The target is a helix-turn-helix domain protein, a member of a fold family best known for binding DNA. The chain modelled may be only one domain of the full protein. The binder is a nanobody, and both chains are numbered sequentially from the first residue shown.

Target sequence: MERKTQCDYILDYIMEFGSITTFEAFTEIGCTRLASRICDLKKRGYSFLKQFETRKNRYGQPVSYIRYTLIDKAGENI

Starting nanobody: EVQLVESGGGLVQPGGSLRLSCTASGMDSSIDTMGWYRQAPGNQRELAATILLDILTKYADSVKGRFTISRDKNTVYLQMNSLKPEDTAVYYCHLKRILRGRGSEDYWGQGTQVTVSS

Co-folded model of the target and the binder:
Amino acid sequence: MERKTQCDYILDYIMEFGSITTFEAFTEIGCTRLASRICDLKKRGYSFLKQFETRKNRYGQPVSYIRYTLIDKAGENI
Amino acid sequence: EVQLVESGGGLVQPGGSLRLSCTASGMDSSIDTMGWYRQAPGNQRELAATILLDILTKYADSVKGRFTISRDKNTVYLQMNSLKPEDTAVYYCHLKRILRGRGSEDYWGQGTQVTVSS
Repeated sequence: MERKTQCDYILDYIMEFGSITTFEAFTEIGCTRLASRICDLKKRGYSFLKQFETRKNRYGQPVSYIRYTLIDKAGENI
Repeated sequence: EVQLVESGGGLVQPGGSLRLSCTASGMDSSIDTMGWYRQAPGNQRELAATILLDILTKYADSVKGRFTISRDKNTVYLQMNSLKPEDTAVYYCHLKRILRGRGSEDYWGQGTQVTVSS
């Protein structure tokens, strides 16, 4: 049985849901360094749209996290 | 409303080839997967092949190396080579529209019969 990497789990998640956030990567996969894994995936030829999402923590303070959405090369932006 | 129109099924001898196509209408600019599930008599419907956008593919182990999924916008194609009798099934076009918040909407075609027989 071949062992799956964190990049493999991220691709499985994206296959199902189209995108992944920093929060989802930690809670669903246990990945604490999503940005590094996204960089690894970009080197493999994948492209992503990067968007910030904001929510409040239990103390009412706004916190931001990133959503990475898989896109084709034609949709790649700055 | 999303509608799926399938074509390309039929009767073929073992070792032969068929190409299925499916065109979706009524789509918006959402992220989605398209592909095919198949169902043989007495069995549950199972995934054969699916593709997210035109990038990320997934195949059942039983068809890897023989089937190739590809996509051009709202039309998905399944090239089926080296067909075997066990590939005999009704093939249903499937579209999954991925929603924010991990929800999805699923749409199915009417199915097209593929029969591999001598």

The site combines a greasy centre with acidic surroundings. Helical residues Leu11, Ile14, Met15 and Phe17 of the target lie near strand residue Leu70 and loop residues Tyr46 and Ile71, with the acids Glu16, Glu28 and Asp72 close by. In the starting model, the nanobody's CDR2 covered the greasy centre with Leu52, Leu53, Ile55 and Leu56, while CDR3 supplied Lys96, Ile98 and Arg102 around Glu16, Phe17 and Glu28. All structures and binding outcomes here were computed, not measured, so each effect on binding is a prediction. Every round started from the current lead, which was replaced only when a variant ranked above it.

## Round 1: D54Q/R100P

Two swaps were made in the starting nanobody. Asp54, in CDR2, sat close to the target's Asp72, placing two negative charges side by side. Arg100, in CDR3, had no steady contact with the target. As long as D54Q/R100P was included, the binder was predicted to underperform the current lead, which stayed in place. The variant's modelled pose was too uncertain to read new contacts. Gln54 removed the charge clash, so the rigid proline at 100 may have been the costlier swap, though the pair cannot be separated.

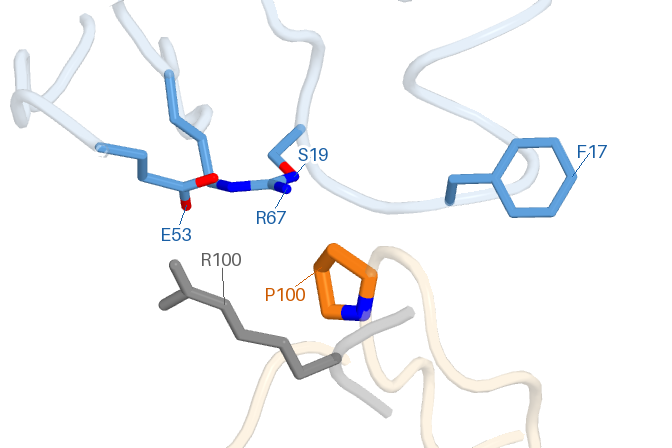
Close-up of R100P laid onto the earlier design's pose, with the old side chain in gray, the new one in orange and target residues Phe17, Ser19, Glu53 and Arg67 in blue. The close-ups each come from a single predicted structure, whose polar contacts are dashed; the discussion ignores those that don't recur across predictions.

## Round 2: I55V/L56Q

Both swaps fell in CDR2. Ile55 of the binder packed against the target's Tyr46, Leu70 and Asp72, and Leu56 reached Leu11, Met15, Tyr46 and Leu70. Against the current lead, the I55V/L56Q variant was predicted to lose on affinity, and it was dropped. Its contacts could not be read with confidence. A likely reason is that polar Gln56 suited the greasy surroundings less well than leucine, while Val55 offered a smaller surface.

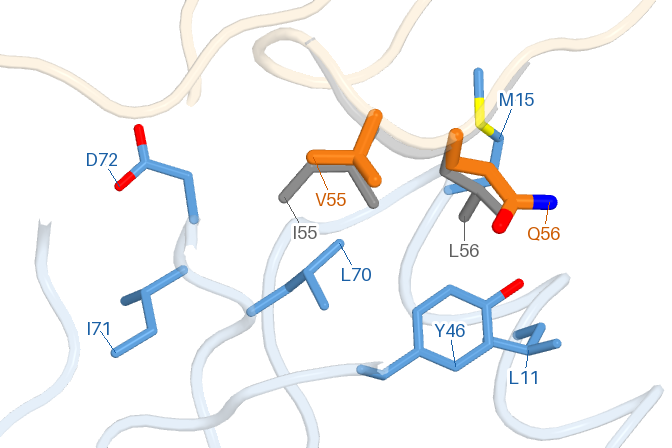
Close-up of I55V and L56Q laid onto the earlier design's pose, with target residues Leu11, Met15, Tyr46, Leu70, Ile71 and Asp72.

## Round 3: L56M/R100N

Leu56 was changed again, this time to another greasy residue, together with Arg100, which still had no steady partner on the target. The annotation for L56M/R100N read: probably a worse binder, by prediction. The lead was unchanged. No dependable contacts emerged for either new residue. Methionine is greasy too, so lost polarity match is not the explanation; its more flexible side chain may have filled the space less well, but Asn100 could also have contributed.

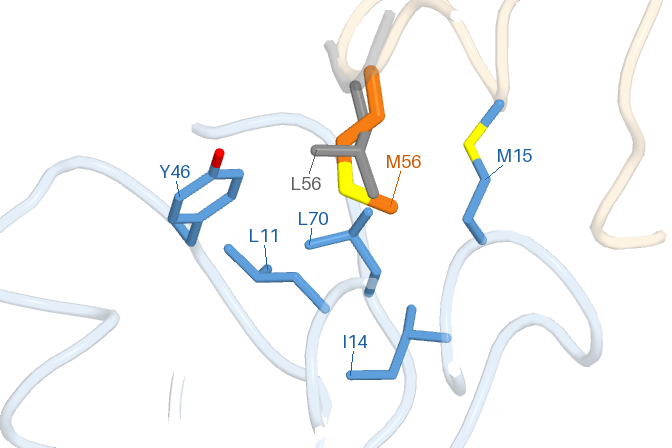
Close-up of L56M, with target residues Leu11, Ile14, Met15, Tyr46 and Leu70.

## Round 4: D54S

This was a single swap in CDR2, at the aspartate facing the target's Asp72. Introducing D54S was predicted to raise binding to the target, and the variant became the current lead. In the new model, Ser54 formed a hydrogen bond with Asp72. The likely reason is simple: a repulsion between like charges was replaced by a small polar group that an acid can accommodate.

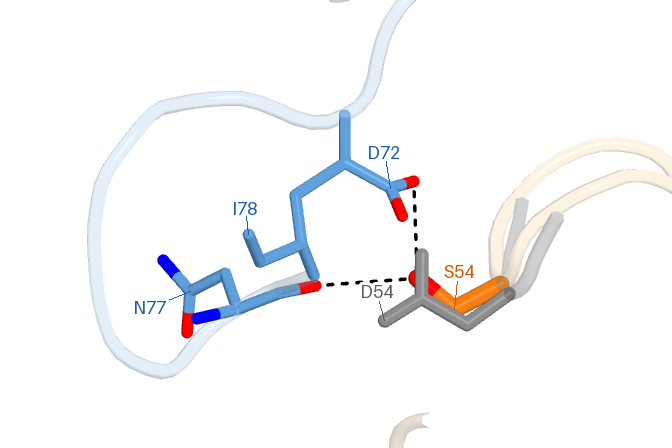
Close-up of D54S, with target residues Asp72, Asn77 and Ile78.

## Round 5: L53I/L56I

With Ser54 carried forward, two CDR2 leucines were changed to isoleucine. Leu53 packed on the target's Leu70 and Ile71; Leu56 held its place among Leu11, Met15, Tyr46 and Leu70. L53I/L56I seemed to diminish affinity, and the predicted drop was large, so neither swap was kept. The model gave no reliable view of the new contacts. Isoleucine is as greasy as leucine, which points to side-chain shape as the possible problem, without showing which position mattered more.

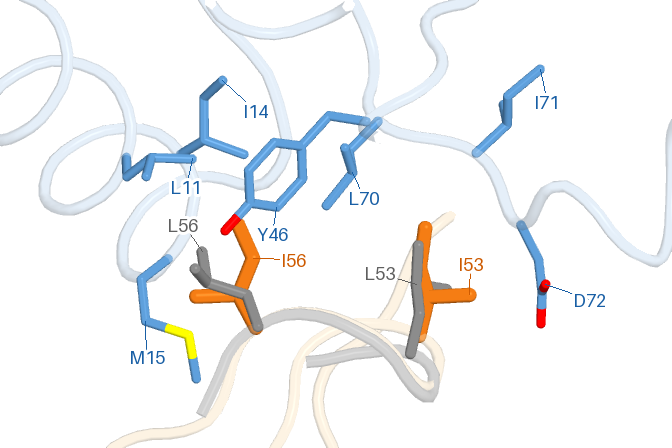
Close-up of L53I and L56I, with target residues Leu11, Ile14, Met15, Tyr46, Leu70, Ile71 and Asp72.

## Round 6: L53P/I55T

Leu53 still covered the target's Leu70 and Ile71, and Ile55 now packed on Tyr46 and Asp72. It was L53P/I55T that was being evaluated, and the resulting binder was predicted to be a far looser binder of the target than the current lead. The lead stood. The interface was not modelled clearly enough to trace contacts. Proline restricts the backbone and threonine is more polar than isoleucine, so either could have hurt.

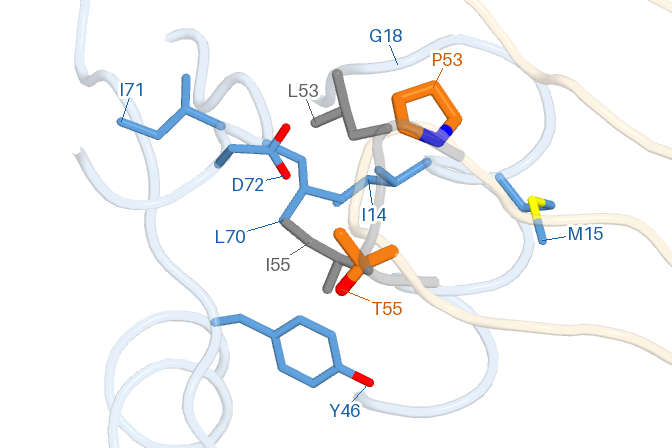
Close-up of L53P and I55T laid onto the earlier design's pose, with target residues Ile14, Met15, Gly18, Tyr46, Leu70, Ile71 and Asp72.

## Round 7: L53D

Here Leu53 was changed alone, giving up its packing on the target's Leu70 and Ile71 for an acid. As long as L53D was included, the binder was expected to underperform the current lead, and the swap was not adopted. Asp53 made no steady contact. Ile55 gained packing on Ile71, but Leu52 lost its hold on Leu70. A charged side chain is probably a poor match for these two greasy target residues.

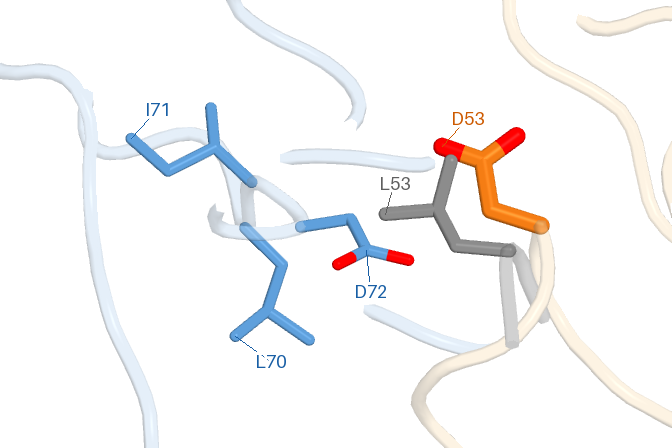
Close-up of L53D, with target residues Leu70, Ile71 and Asp72.

## Round 8: I55L/T57L

Ile55 packed on the target's Tyr46 and Asp72, while Thr57, further along CDR2, had only a marginal contact with Met15. Against the current lead, the I55L/T57L variant was predicted to lose on affinity, leaving the lead as it was. The new contacts were not resolved. Both replacements are greasy, so a shortage of greasy surface does not explain the result; the changed shape at 55 or the extra bulk at 57 may.

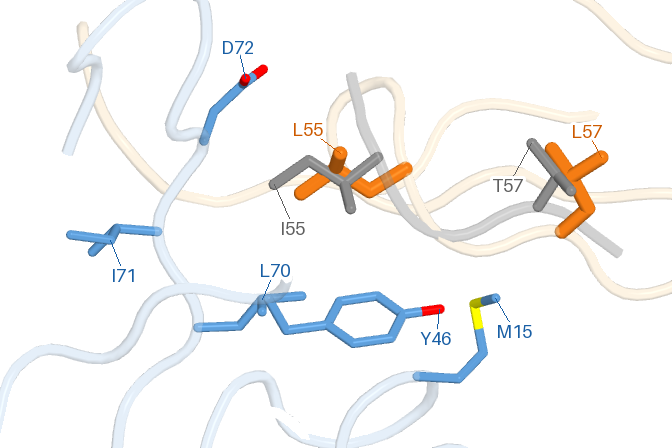
Close-up of I55L and T57L, with target residues Met15, Tyr46, Leu70, Ile71 and Asp72.

## Round 9: K96F/I98V

Attention moved to CDR3. The side chain of Lys96 hydrogen-bonded to the backbone of the target's Glu16, and Ile98 packed on Phe17. The annotation for K96F/I98V read: probably a much worse binder, by prediction. Both original residues were retained. The variant's pose was too unsettled for contacts to be assigned. Phenylalanine cannot make lysine's side-chain hydrogen bond, and valine is smaller than isoleucine; both losses may have counted.

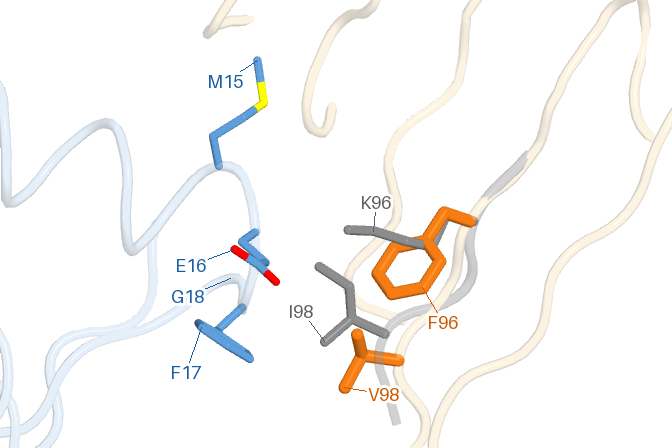
Close-up of K96F and I98V laid onto the earlier design's pose, with target residues Met15, Glu16, Phe17 and Gly18.

## Round 10: L53Q/I98F

One swap was made in each of two loops. Leu53 in CDR2 packed on the target's Leu70 and Ile71, and Ile98 in CDR3 packed on Phe17. Introducing L53Q/I98F was predicted to raise binding to the target, and both swaps entered the current lead. Phe98 now covered Glu16, Phe17 and Gly18, whereas Gln53 had no steady contact. Ile55 gained Ile71, but Leu52 lost Leu70, Ser54 lost its hydrogen bond to Asp72 and Arg102 lost Phe17. The larger aromatic surface at 98 is the likeliest source of the gain, though the swaps were not tested apart.

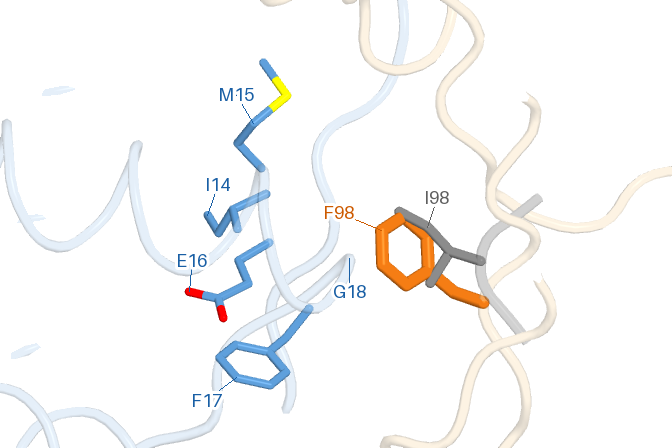
Close-up of I98F, with target residues Ile14, Met15, Glu16, Phe17 and Gly18.

## Round 11: L52N/S54N

Leu52 of the lead packed on the target's Ile14 and Met15, and Ser54 was only marginally in touch with Asp72. L52N/S54N seemed to diminish affinity, with a large predicted loss, and the lead was kept. No new contacts could be assigned. Placing polar asparagine against greasy Ile14 and Met15 is a plausible cause, although Asn54 may have added to it.

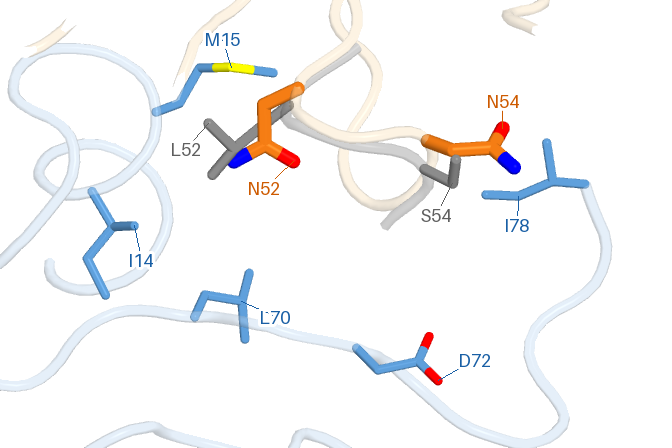
Close-up of L52N and S54N, with target residues Ile14, Met15, Leu70, Asp72 and Ile78.

## Round 12: K58N/R102K

Lys58, at the end of CDR2, had slight contact with the target's Met15; Arg102, in CDR3, packed on Glu24. It was K58N/R102K that was being evaluated, and the resulting binder was predicted to be a looser binder of the target than the current lead. Neither swap was kept. Asn58 packed on Met15, Lys102 moved to Phe17, and Ser54 regained its hydrogen bond to Asp72. These contacts do not explain the drop. One possibility is the loss of positive charge at 58, near the target's acidic helix.

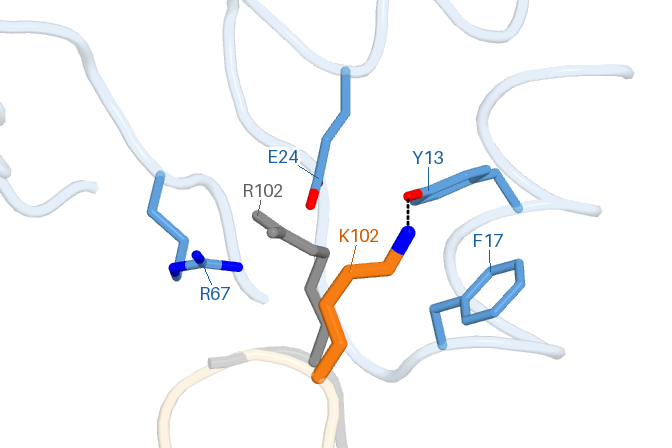
Close-up of R102K, with target residues Tyr13, Phe17, Glu24 and Arg67.

## Round 13: L56N/S54F

Leu56 retained its packing on the target's Leu11, Met15, Tyr46 and Leu70, and Ser54 remained beside Asp72 with little contact. As long as L56N/S54F was included, the binder was predicted to underperform the current lead by a wide margin, so the lead did not change. The new side chains had no trustworthy placement. Asparagine is polar in a greasy setting, and phenylalanine is bulky and cannot hydrogen-bond to an acid through its side chain; either mismatch could be responsible.

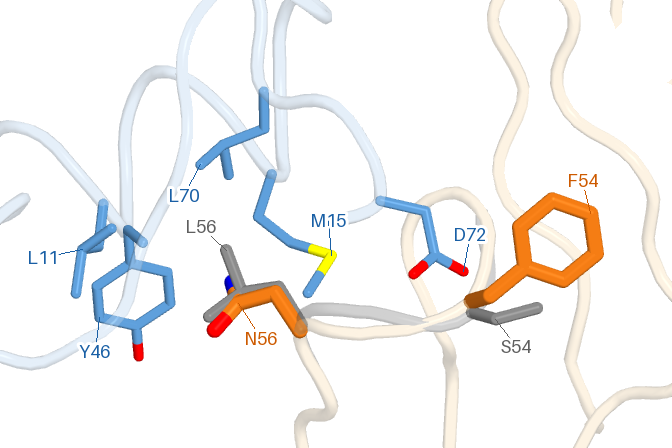
Close-up of L56N and S54F laid onto the earlier design's pose, with target residues Leu11, Met15, Tyr46, Leu70 and Asp72.

## Round 14: I31N/K58R

Ile31, in CDR1, packed on the target's Thr69, and Lys58 still had only slight contact with Met15. Against the current lead, the I31N/K58R variant was predicted to win on affinity, and it took over as lead. Asn31 kept Thr69 and added a side-chain hydrogen bond to the backbone of Gly18. Arg58 formed a salt bridge with Asp12 and packed on Met15. Elsewhere, Leu52 regained Leu70, the side chain of Gln53 hydrogen-bonded to the backbone of Leu70, and the backbone of Ser54 bonded to Asp72; Ile55 lost Ile71. New polar and charge pairing probably helped, but the two swaps cannot be credited separately.

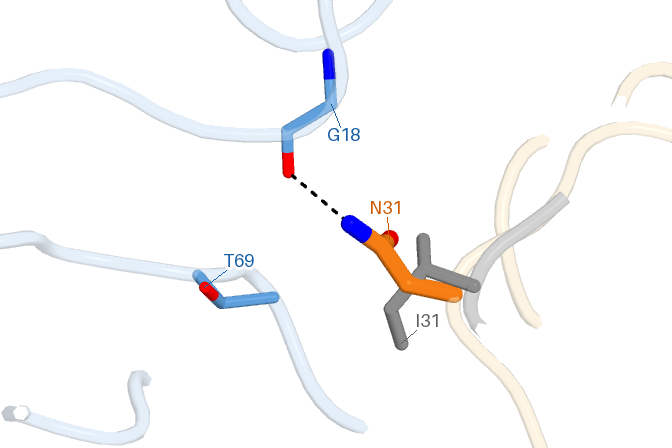
Close-up of I31N, with target residues Gly18 and Thr69.

## Round 15: L56Y/R58G

Leu56 occupied the same greasy surroundings as before, and Arg58 now held its salt bridge with the target's Asp12 and its packing on Met15. The annotation for L56Y/R58G read: probably a far worse binder, by prediction. The lead was retained. The altered interface was not defined well enough to describe. Glycine has no side chain with which to pair with Asp12, and tyrosine is larger than leucine, so both changes are suspects.

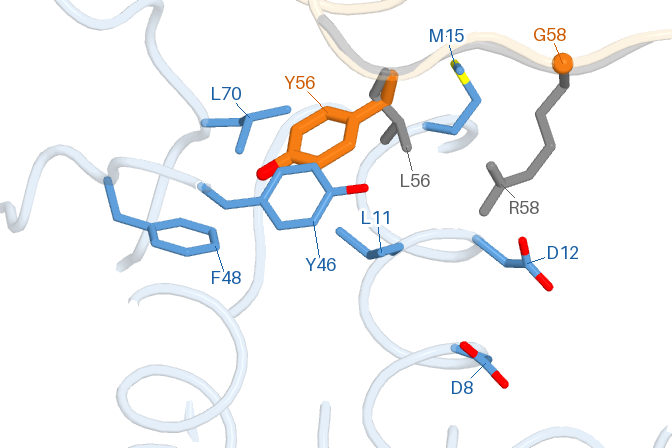
Close-up of L56Y and R58G laid onto the earlier design's pose, with target residues Asp8, Leu11, Asp12, Met15, Tyr46, Phe48 and Leu70.

## Round 16: N31I/L52V

Asn31 bonded to the backbone of the target's Gly18 and packed on Thr69, while Leu52 covered Ile14, Met15 and Leu70. Introducing N31I/L52V was predicted to lower binding to the target substantially, and the lead remained. New contacts could not be established. Isoleucine cannot make asparagine's side-chain hydrogen bond, and valine offers less greasy surface than leucine; the result does not divide the blame.

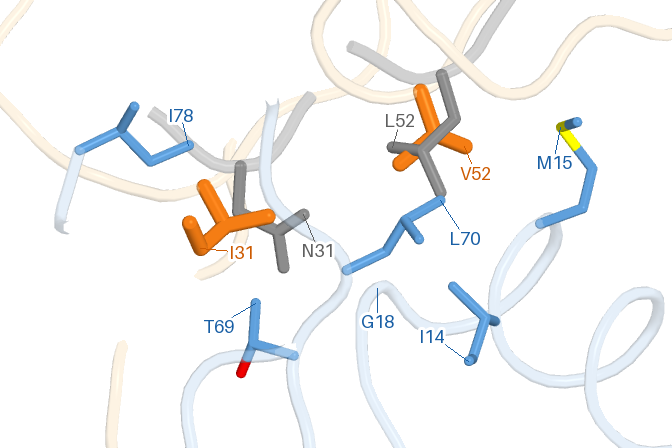
Close-up of N31I and L52V, with target residues Ile14, Met15, Gly18, Thr69, Leu70 and Ile78.

## Round 17: Q53K/S54A

Gln53 hydrogen-bonded through its side chain to the backbone of the target's Leu70 and packed on Ile71. Ser54 bonded to Asp72 through both its side chain and its backbone. Q53K/S54A seemed to diminish affinity, again by a large predicted margin, and was set aside. Lys53 kept the bond to Leu70, but Ala54 had no steady contact. Asn31 lost its bond to Gly18 and Leu52 lost Leu70, despite a new bond from Thr33 to the backbone of Met15 and new Ile55 packing on Asp72 and Lys73. Alanine's inability to hydrogen-bond through its side chain is a likely part of the cause.

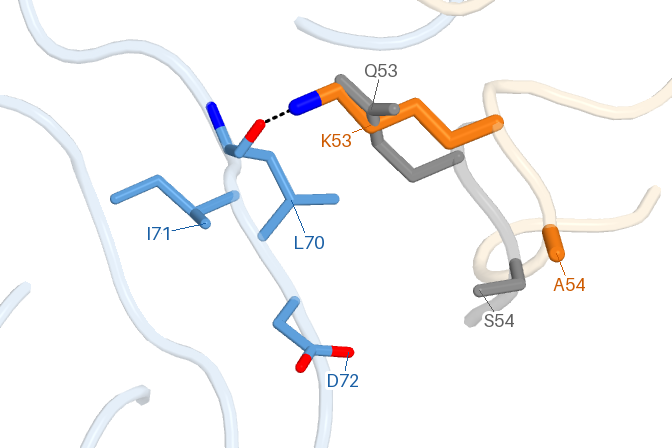
Close-up of Q53K and S54A, with target residues Leu70, Ile71 and Asp72.

## The final design

The best design overall was the I31N/K58R variant from Round 14, which also carried D54S, L53Q and I98F. It was predicted to bind far better than the starting nanobody, with moderate confidence in its modelled interface.

Final nanobody: EVQLVESGGGLVQPGGSLRLSCTASGMDSSNDTMGWYRQAPGNQRELAATILQSILTRYADSVKGRFTISRDKNTVYLQMNSLKPEDTAVYYCHLKRFLRGRGSEDYWGQGTQVTVSS

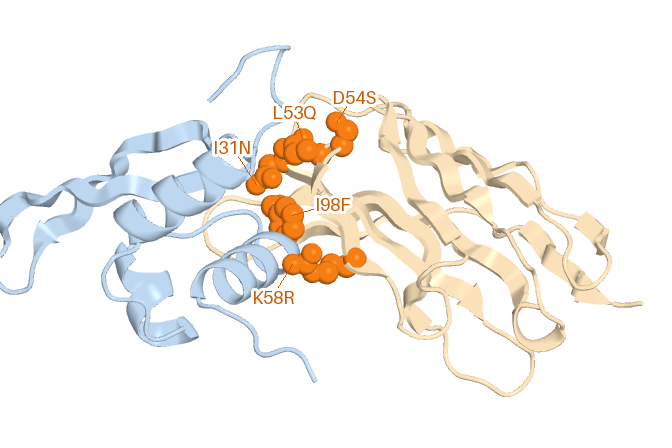
The whole final complex, with the target in pale blue, the binder in pale orange and the side chains that differ from the start as orange spheres.

## What this target wants from a binder

The predictions favor a greasy CDR2 core. Leucine at 56 sits among the target's Leu11, Met15, Tyr46 and Leu70, and every replacement tried there accompanied a loss, whether polar, aromatic or merely a different greasy shape. Leucine at 52 and isoleucine at 55 look similarly worth keeping, although their replacements were always tested with another swap.

Around that core, the predictions favor polar and charged partners matched to the target. Position 54 needs a small hydrogen-bonding residue beside Asp72: serine in place of aspartate helped on its own, and the later replacements of serine all came with large predicted losses. At 58, arginine can pair with Asp12, and at 31, asparagine can reach the backbone of Gly18, but these two gains arrived together. Position 53 is less clear. Glutamine was acceptable in a winning pair, while aspartate alone was unfavorable.

In CDR3, a broad aromatic residue at 98 appears to suit Phe17 and its neighbors, and lysine at 96 and arginine at 102 are best retained on present evidence. The main things to avoid are negative charge facing Asp72, polar residues within the greasy core, and the assumption that one greasy side chain can stand in for another.